# Recognizing a helical surface of mixed polarity with a nanobody

A surface that mixes aliphatic side chains with charges of both signs poses a problem of balance: a binder must shield the hydrocarbon from water while leaving each charge either solvated or paired. The plasmid stabilization protein of Geoalkalibacter subterraneus presents such a site, built mostly from helices with a contribution from a strand.

Target sequence: MAHRIVWSPQALSDVEGIAEYIEQDSPFYARTVVARIVAATRNLVQFPMTGRVVPEMRDFAFREVFAFNYRIIYQVEETVVTIVAVVHGKRLLDTGCDE

Starting nanobody, 126 residues: QVQLVESGGGLVQAGGSLRLSCAVSGRFSSFDVYGWFRQAPGKEREFVATISKSDGSTLYADSVKGRFTISRDTAKNMVFLQMNSLKIEDTALYYCAVGIVDSDEDAPNEDNYLYWGQGTQVTVSS

The two are predicted to dock like this:
């Protein structure tokens, strides 16, 4: 059962912000981090339930996988996996997918 | 945000040629690959061609190999698709996209592409 990956505007903004922060010191490492984040979502096409349920969210459809110290928050729907946010692992989500 | 704008589509007779262009703009430059994809009416979107940002290596779908050529202008951050010997079955909405891959063999997988253009229509008539 295959799903399509869709990136929300917030998740793209998160990735851009991470890349911009790291690029100040190392453009190479910024690319490496972004590539790892994207690679971590690739398995969700076939195995959308592989991530764990996000503990601060009250909906079983929201799950997370990790790349380095980043939490990749995604929502599983019938034919689509939506990447909702990418946040640093020590950051707790308030009931939404933002901030 | 990255923006992609396709142009160059249109109506052309079978056997003819078209050149599609894709302007890529925005501050985010960590992409590894540029790609062209197409979607015919009632069909799934399919891979057409990719070109690597770093070394210019290319991949083509078997259905277009020898007829289509992907290229880029690095100074202007533009990607092109030269389409020759067009067939009726090439009729589709053509999308430009940019992505990040672990290896070149993953470049045909549309799931690796983060930003997409709105598409430009190519219609091939008999």
């Amino acid at each position: 059962m295959a799903h399509r990956i869709v990136w929300s505007p917030q998740a793209l903004s998160d990735v851009e912000g991470i890349a911009e922060y790291i690029e100040q010191d190392s453009p190479f490492y910024a690319r490496t981090v972004v590539a790892r984040i994207v690679a971590a979502t690739r398995n969700l096409v076939q195995f959308p339930m592989t991530g764990r349920v996000v503990p601060e969210m009250r909906d079983f459809a929201f799950r997370e996988v990790f790349a380095f110290n980043y939490r990749i928050i995604y929502q599983v729907e019938e034919t689509v996996v939506t990447i909702v946010a990418v946040v640093h692992g020590k950051r707790l989500l308030d009931t939404g997918c933002d901030e | 945000q990255v923006q992609l704008v396709e142009s160059g589509g249109g109506l052309v007779q079978a056997g003819g040629s078209l050149r599609l262009s894709c302007a890529v703009s925005g501050r985010f430059s960590s992409f590894d690959v540029y790609g062209w994809f197409r979607q015919a009416p009632g069909k799934e979107r399919e891979f057409v061609a990719t070109i690597s940002k770093s070394d210019g290596s290319t991949l083509y779908a078997d259905s277009v190999k020898g007829r289509f050529t992907i290229s880029r202008d690095t100074a202007k951050n533009m990607v092109f698709l030269q389409m020759n010997s067009l067939k009726i079955e090439d009729t589709a909405l053509y999308y430009c996209a940019v992505g990040i891959v672990d290896s070149d063999e993953d470049a045909p997988n549309e799931d690796n592409y983060l930003y997409w253009g709105q598409g430009t229509q190519v219609t091939v008539s008999s």

Residues are numbered sequentially along each chain, without an antibody numbering scheme. The nanobody approaches through its CDR1 and CDR3 loops. Each design is made from, and compared with, the parent sequence, meaning the best design so far. All structures and binding outcomes are computational estimates, and none has been measured.

## Design 1: D106S

In silico, the D106S variant's affinity is on par with that of the parent sequence. Asp106 in CDR3 forms a salt bridge with target Arg42, which neutral serine cannot reproduce. The bridge may be dispensable, although the variant's binding geometry is uncertain. The parent is retained.

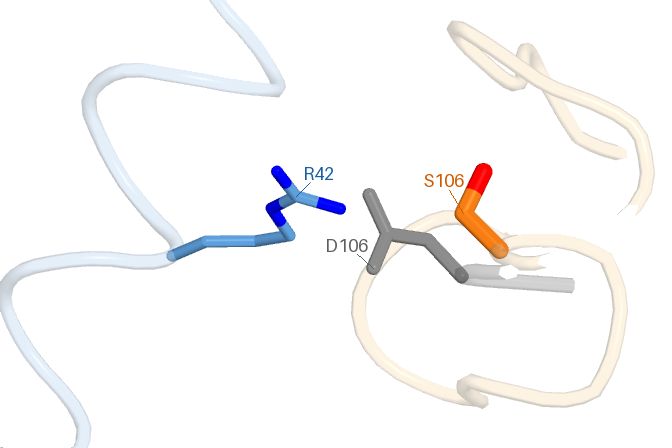
D106S beside target Arg42, with the old side chain in gray, the new one in orange and the target in blue. In every panel, a dashed line is a polar contact in that particular model; the discussion ignores those that don't recur across predictions.

## Design 2: D32E and Y115H

The D32E/Y115H variant is predicted to bind less strongly than the parent sequence. In the parent, Asp32 of CDR1 pairs with target Arg31, while Tyr115 of CDR3 rests on target Leu12 and hydrogen-bonds to Glu16. Glutamate lengthens the acid and histidine shortens the aromatic side chain. The variant cannot be placed reliably, neither mutation can be blamed alone, and both are dropped.

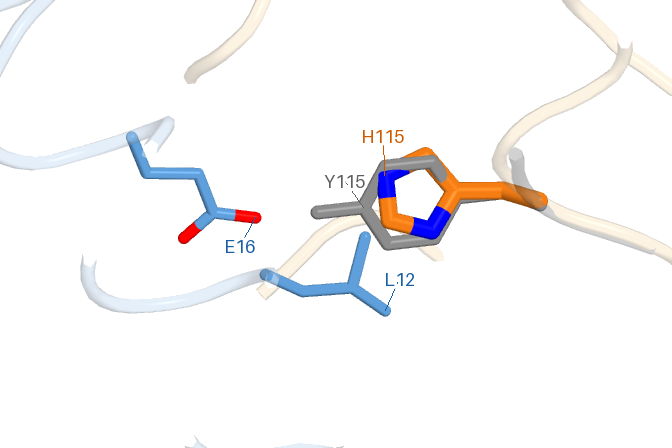
Y115H overlaid on the parent's pose, with target Leu12 and Glu16.

## Design 3: S30R

Introducing S30R leaves predicted affinity essentially unchanged. Ser30 in CDR1 hydrogen-bonds to target Glu23. Arginine could in principle pair with that acid, but target Arg31 is also close, and no dependable geometry emerges to show what it does. Serine stays.

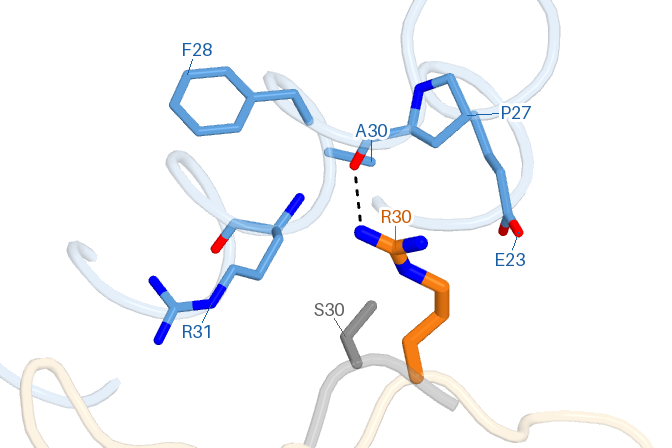
S30R among target Glu23, Pro27, Phe28, Ala30 and Arg31.

## Design 4: D106Y and Y115N

Computed affinity declines with D106Y and Y115N. In CDR3, a bulky neutral ring replaces the acid paired with target Arg42, and a short amide replaces the tyrosine spanning target Leu12 and Glu16. The new contacts are unresolved, and either mutation could be responsible. Neither is kept.

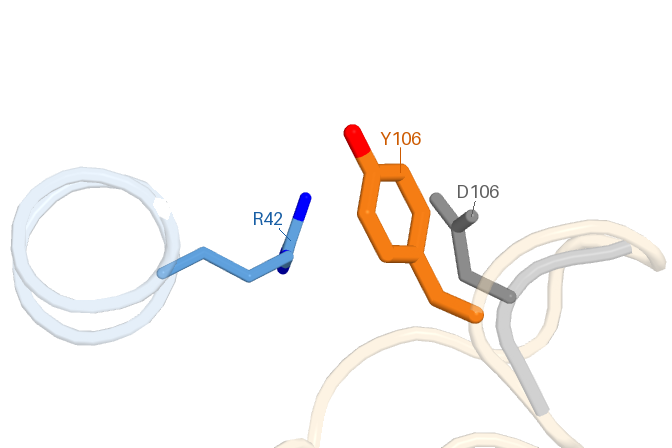
D106Y overlaid on the parent's pose, with target Arg42.

## Design 5: D32V and V101Q

In the model, the D32V/V101Q variant seems to bind more weakly than the parent sequence. Valine cannot maintain the salt bridge from binder Asp32 to target Arg31, while Val101 in CDR3 only grazes target Arg42. The lost charge is a plausible cause, but the mutations are not separated and the variant's placement is doubtful. The parent stands.

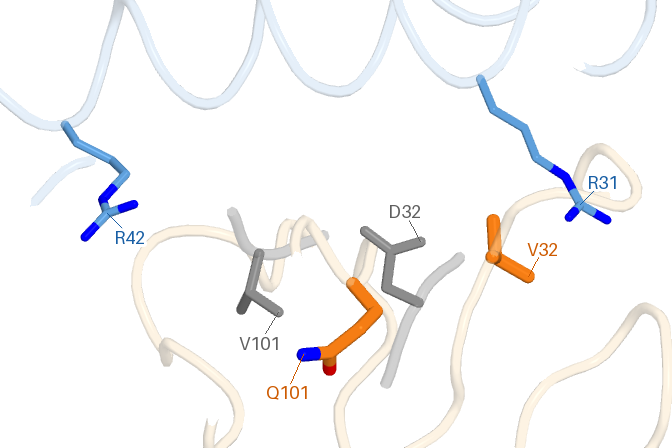
V101Q and D32V with target Arg31 and Arg42.

## Design 6: L114D

Introducing L114D lowers predicted affinity. Leu114 in CDR3 lies against target Leu12 and Val38. Although the variant has no well-defined binding mode, a carboxylate here would presumably shed water without finding a polar partner. Leucine is retained.

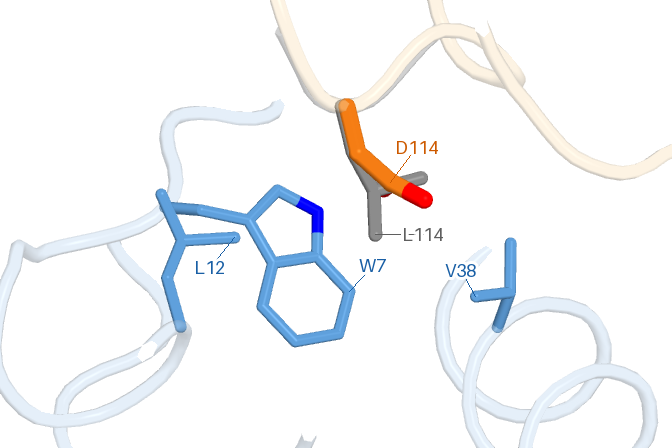
L114D overlaid on the parent's pose, with target Trp7, Leu12 and Val38.

## Design 7: F28T and G99S

In silico, the F28T/G99S variant's affinity falls below the parent's. Phe28 in CDR1 covers target Glu16 and Ala19, whereas Gly99 in CDR3 makes no persistent contact. Threonine offers less nonpolar surface, and replacing glycine may restrict the loop. With no trustworthy structure, either explanation is possible, and both mutations are discarded.

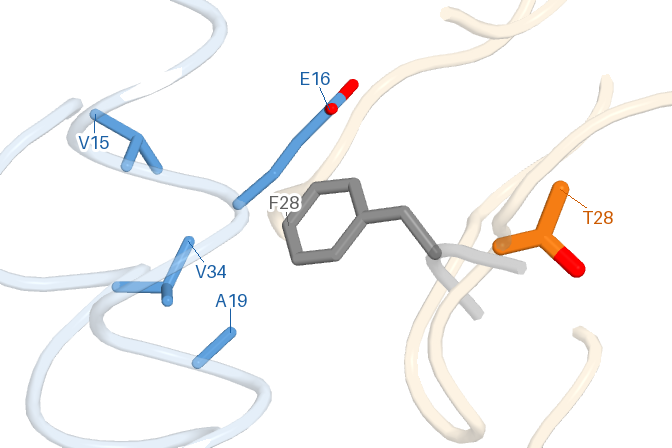
F28T with target Val15, Glu16, Ala19 and Val34.

## Design 8: R27M

The R27M variant is expected to bind about as strongly as the parent sequence. Arg27 in CDR1 forms a salt bridge with target Glu20; methionine merely brushes Glu20 and Glu23, while binder Ser30 gains contact with target Arg31. The ion pair may be worth little, as is common when water competes for both charges. Arginine stays.

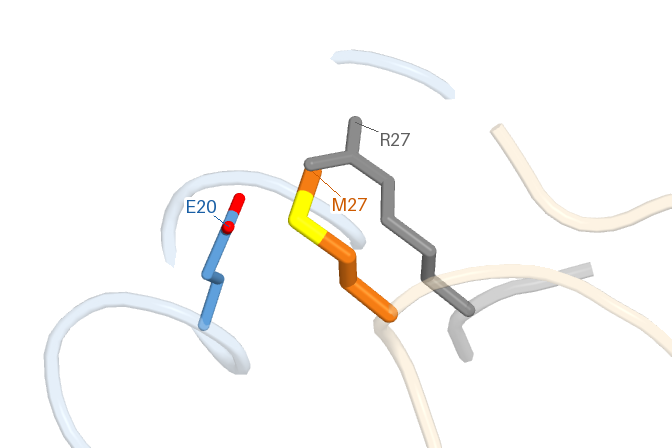
R27M beside target Glu20.

## Design 9: R27F and S30D

Introducing R27F and S30D decreases modelled affinity. CDR1 loses the cation paired with target Glu20 and gains an acid where serine hydrogen-bonds to target Glu23. A more negative loop probably suits these glutamates poorly, but the variant's contacts are uncertain and the two effects cannot be separated. The parent is kept.

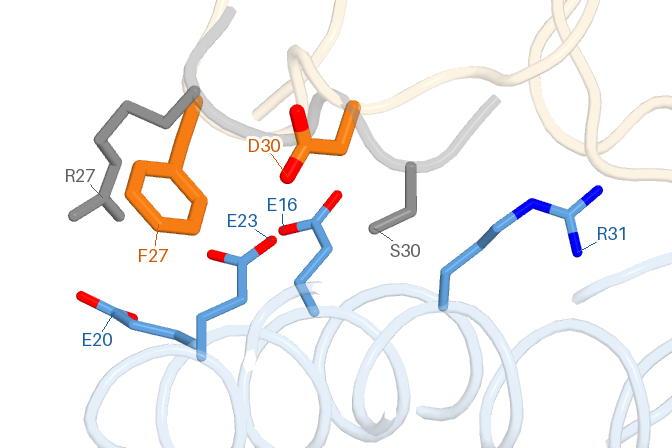
S30D and R27F with target Glu16, Glu20, Glu23 and Arg31.

## Design 10: S30I

Computed affinity improves greatly with S30I. In place of serine's hydrogen bond, isoleucine packs against target Glu23, Ala30, Arg31 and Val34, and binder Ser29 takes over the bond to Glu23. Binder Leu114 also exchanges its contact with target Leu12 for one with Trp7.

The likely explanation is that the branched side chain fills a nonpolar niche, to which even glutamate and arginine can contribute their methylene groups, while the acid keeps a polar partner. This design becomes the parent sequence.

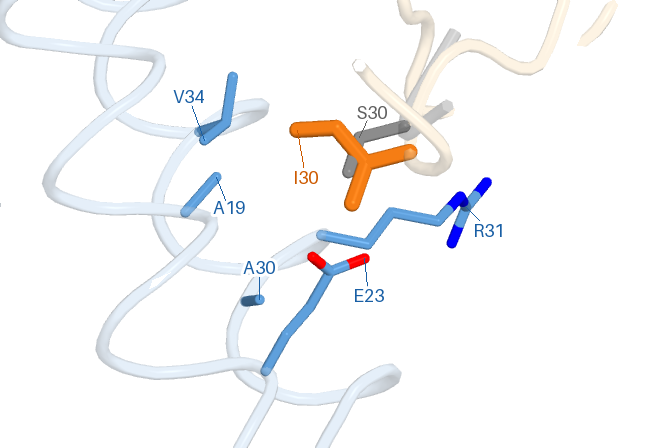
S30I among target Ala19, Glu23, Ala30, Arg31 and Val34.

## Design 11: D111F

The D111F variant is predicted to bind about as well as the new parent. Asp111 in CDR3 only skims the target, whereas phenylalanine lies against target Arg4, Ile5 and Val45. However, binder Ile30 and Asn112 lose packing against target Glu23 and Arg42, respectively, which may cancel the gain. The mutation is not adopted.

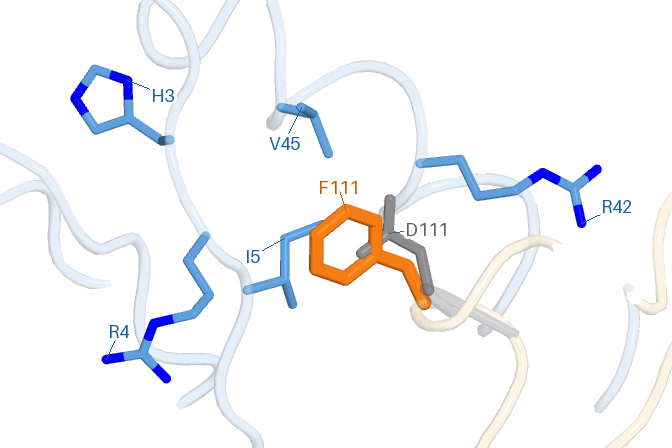
D111F with target His3, Arg4, Ile5, Arg42 and Val45.

## Design 12: Y115H

Introducing Y115H alone sharply reduces predicted affinity. Binder Tyr115 packs against target Leu12 and Glu16 and hydrogen-bonds to the latter. The smaller, more polar imidazole probably cannot serve both roles, though the variant cannot be positioned with confidence. Tyrosine stays.

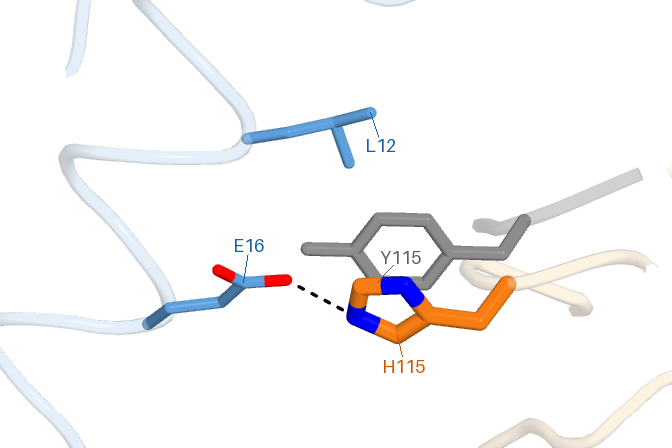
Y115H with target Leu12 and Glu16.

## Design 13: I30D

In silico, the I30D variant's affinity falls far below the parent's. A carboxylate replaces the hydrocarbon lodged among target Glu23, Ala30, Arg31 and Val34. Its own contacts are undetermined, but lost packing, desolvation and repulsion from Glu23 could all contribute. Isoleucine is retained.

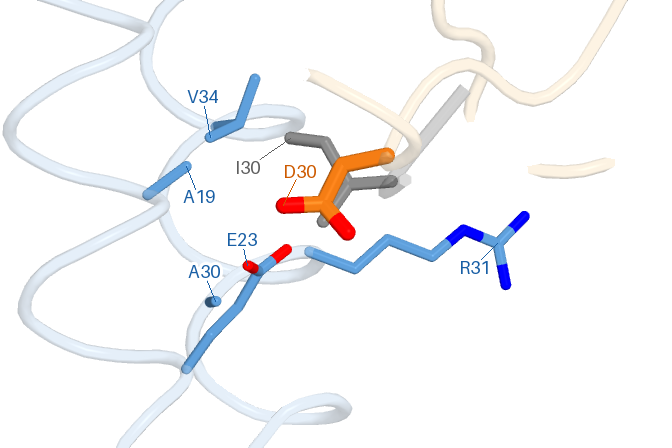
I30D among target Ala19, Glu23, Ala30, Arg31 and Val34.

## Design 14: D106A and D111N

In the model, the D106A/D111N variant seems to bind more strongly than the parent sequence. Ala106 gives up the salt bridge to target Arg42, and Asn111 settles against target Ile5, which the aspartate scarcely reaches. Binder Asn112 and Leu114 gain packing against target Val38 and Leu12, respectively. Shedding negative charge may let CDR3 sit closer to this nonpolar surface. Neither mutation can be credited alone, and both are carried forward.

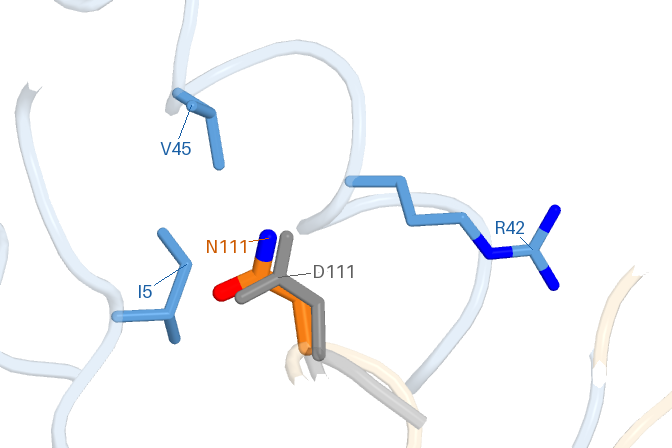
D111N with target Ile5, Arg42 and Val45.

## Design 15: Y115I

Introducing Y115I decreases computed affinity. Isoleucine preserves the contact with target Leu12 but cannot hydrogen-bond to Glu16. Binder Ile30 and Asn112 also lose packing against target Glu23 and Val38, respectively. Hydrophobicity alone appears insufficient here, and tyrosine is kept.

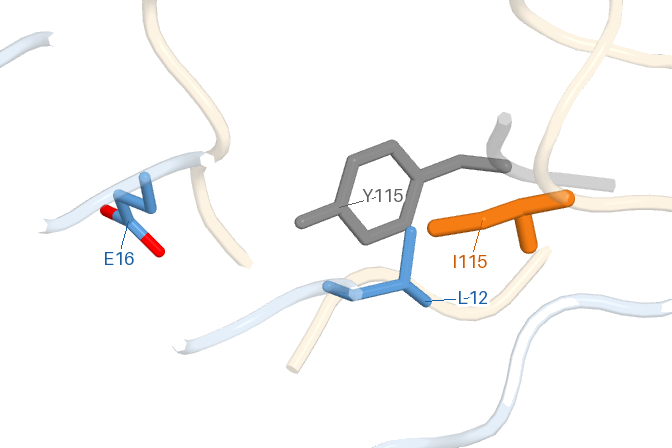
Y115I with target Leu12 and Glu16.

## Design 16: N112S

Predicted affinity improves with N112S. Serine keeps this CDR3 position's hydrogen bond to target Arg42 but relinquishes its contact with Val38. Elsewhere, binder Ile100 gains packing against target Val38, binder Asn109 against target Arg42, and binder Ile30 against target Ala30. A shorter polar group may allow the loops to seat more snugly. This design becomes the parent sequence.

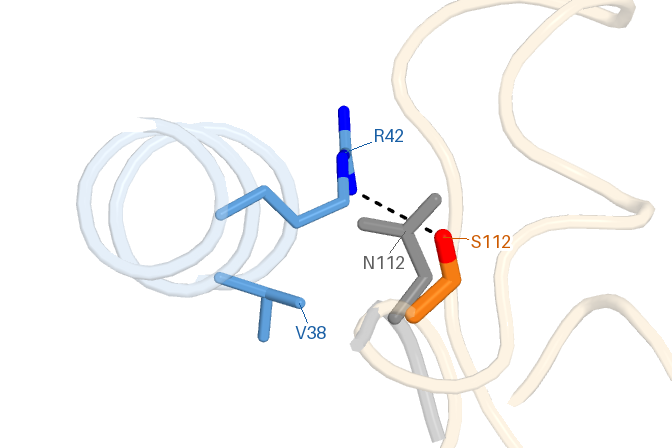
N112S with target Val38 and Arg42.

## Design 17: F31Y

The F31Y variant is expected to bind about as strongly as the parent sequence. Neither ring at this CDR1 position engages the target consistently, so the added hydroxyl has no evident partner. Binder Phe28, Ser29 and Ile100 lose contacts with target Val15, Glu23 and Arg31, respectively, and it is unclear why this costs so little. Phenylalanine stays.

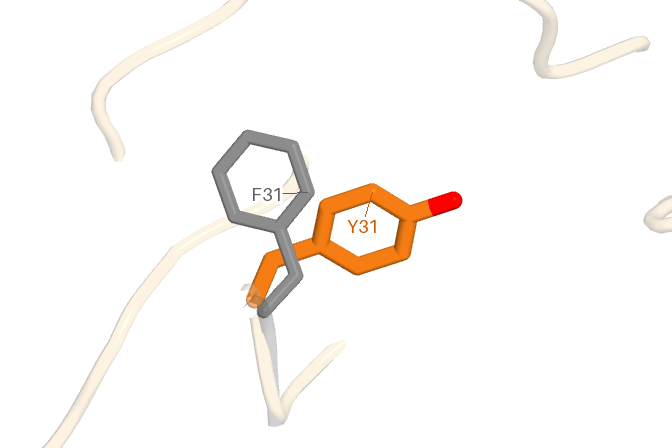
F31Y, with no target residue close enough to be drawn.

## The resulting nanobody

The best design overall is design 16, which carries S30I, D106A, D111N and N112S. It is predicted to bind far better than the starting nanobody, and its interface is modelled with moderate confidence.

Final sequence: QVQLVESGGGLVQAGGSLRLSCAVSGRFSIFDVYGWFRQAPGKEREFVATISKSDGSTLYADSVKGRFTISRDTAKNMVFLQMNSLKIEDTALYYCAVGIVDSDEAAPNENSYLYWGQGTQVTVSS

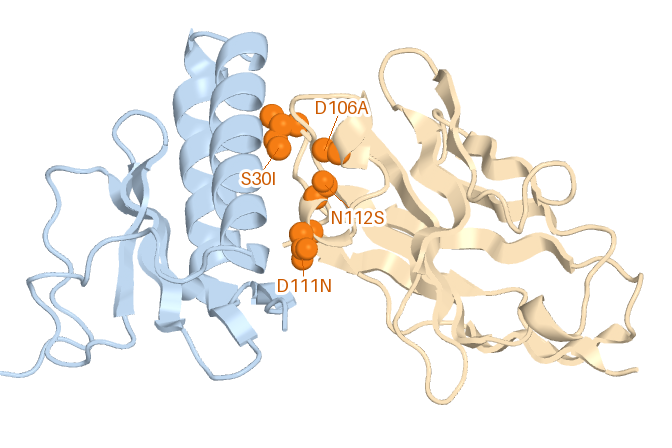
The final complex, with the target in pale blue, the binder in pale orange and the side chains that differ from the start as orange spheres.

## What this target asks of a binder

The predictions favor nonpolar anchors accompanied by well-placed hydrogen bonds. In CDR1, the clearest preference is for a branched aliphatic residue at position 30, facing target Ala19, Ala30, Arg31 and Val34. In CDR3, they favor leucine at 114, against target Trp7, Leu12 and Val38, and tyrosine at 115, which both covers target Leu12 and hydrogen-bonds to Glu16.

The binder's aromatic Phe28 and acidic Asp32 also look worth preserving, though the evidence comes only from paired mutations. Binder Ser29, Ile100 and Asp102 supply a hydrogen bond, nonpolar packing and a salt bridge, respectively, but remain untested.

Near target Arg42, the predictions favor a small hydrogen-bonding residue at binder position 112 and, taken together, neutral residues at 106 and 111. The salt bridges from binder positions 27 and 106 appear expendable. The changes to avoid are a carboxylate at 30 or 114, and a replacement at 115 that gives up tyrosine's combination of packing and polar reach.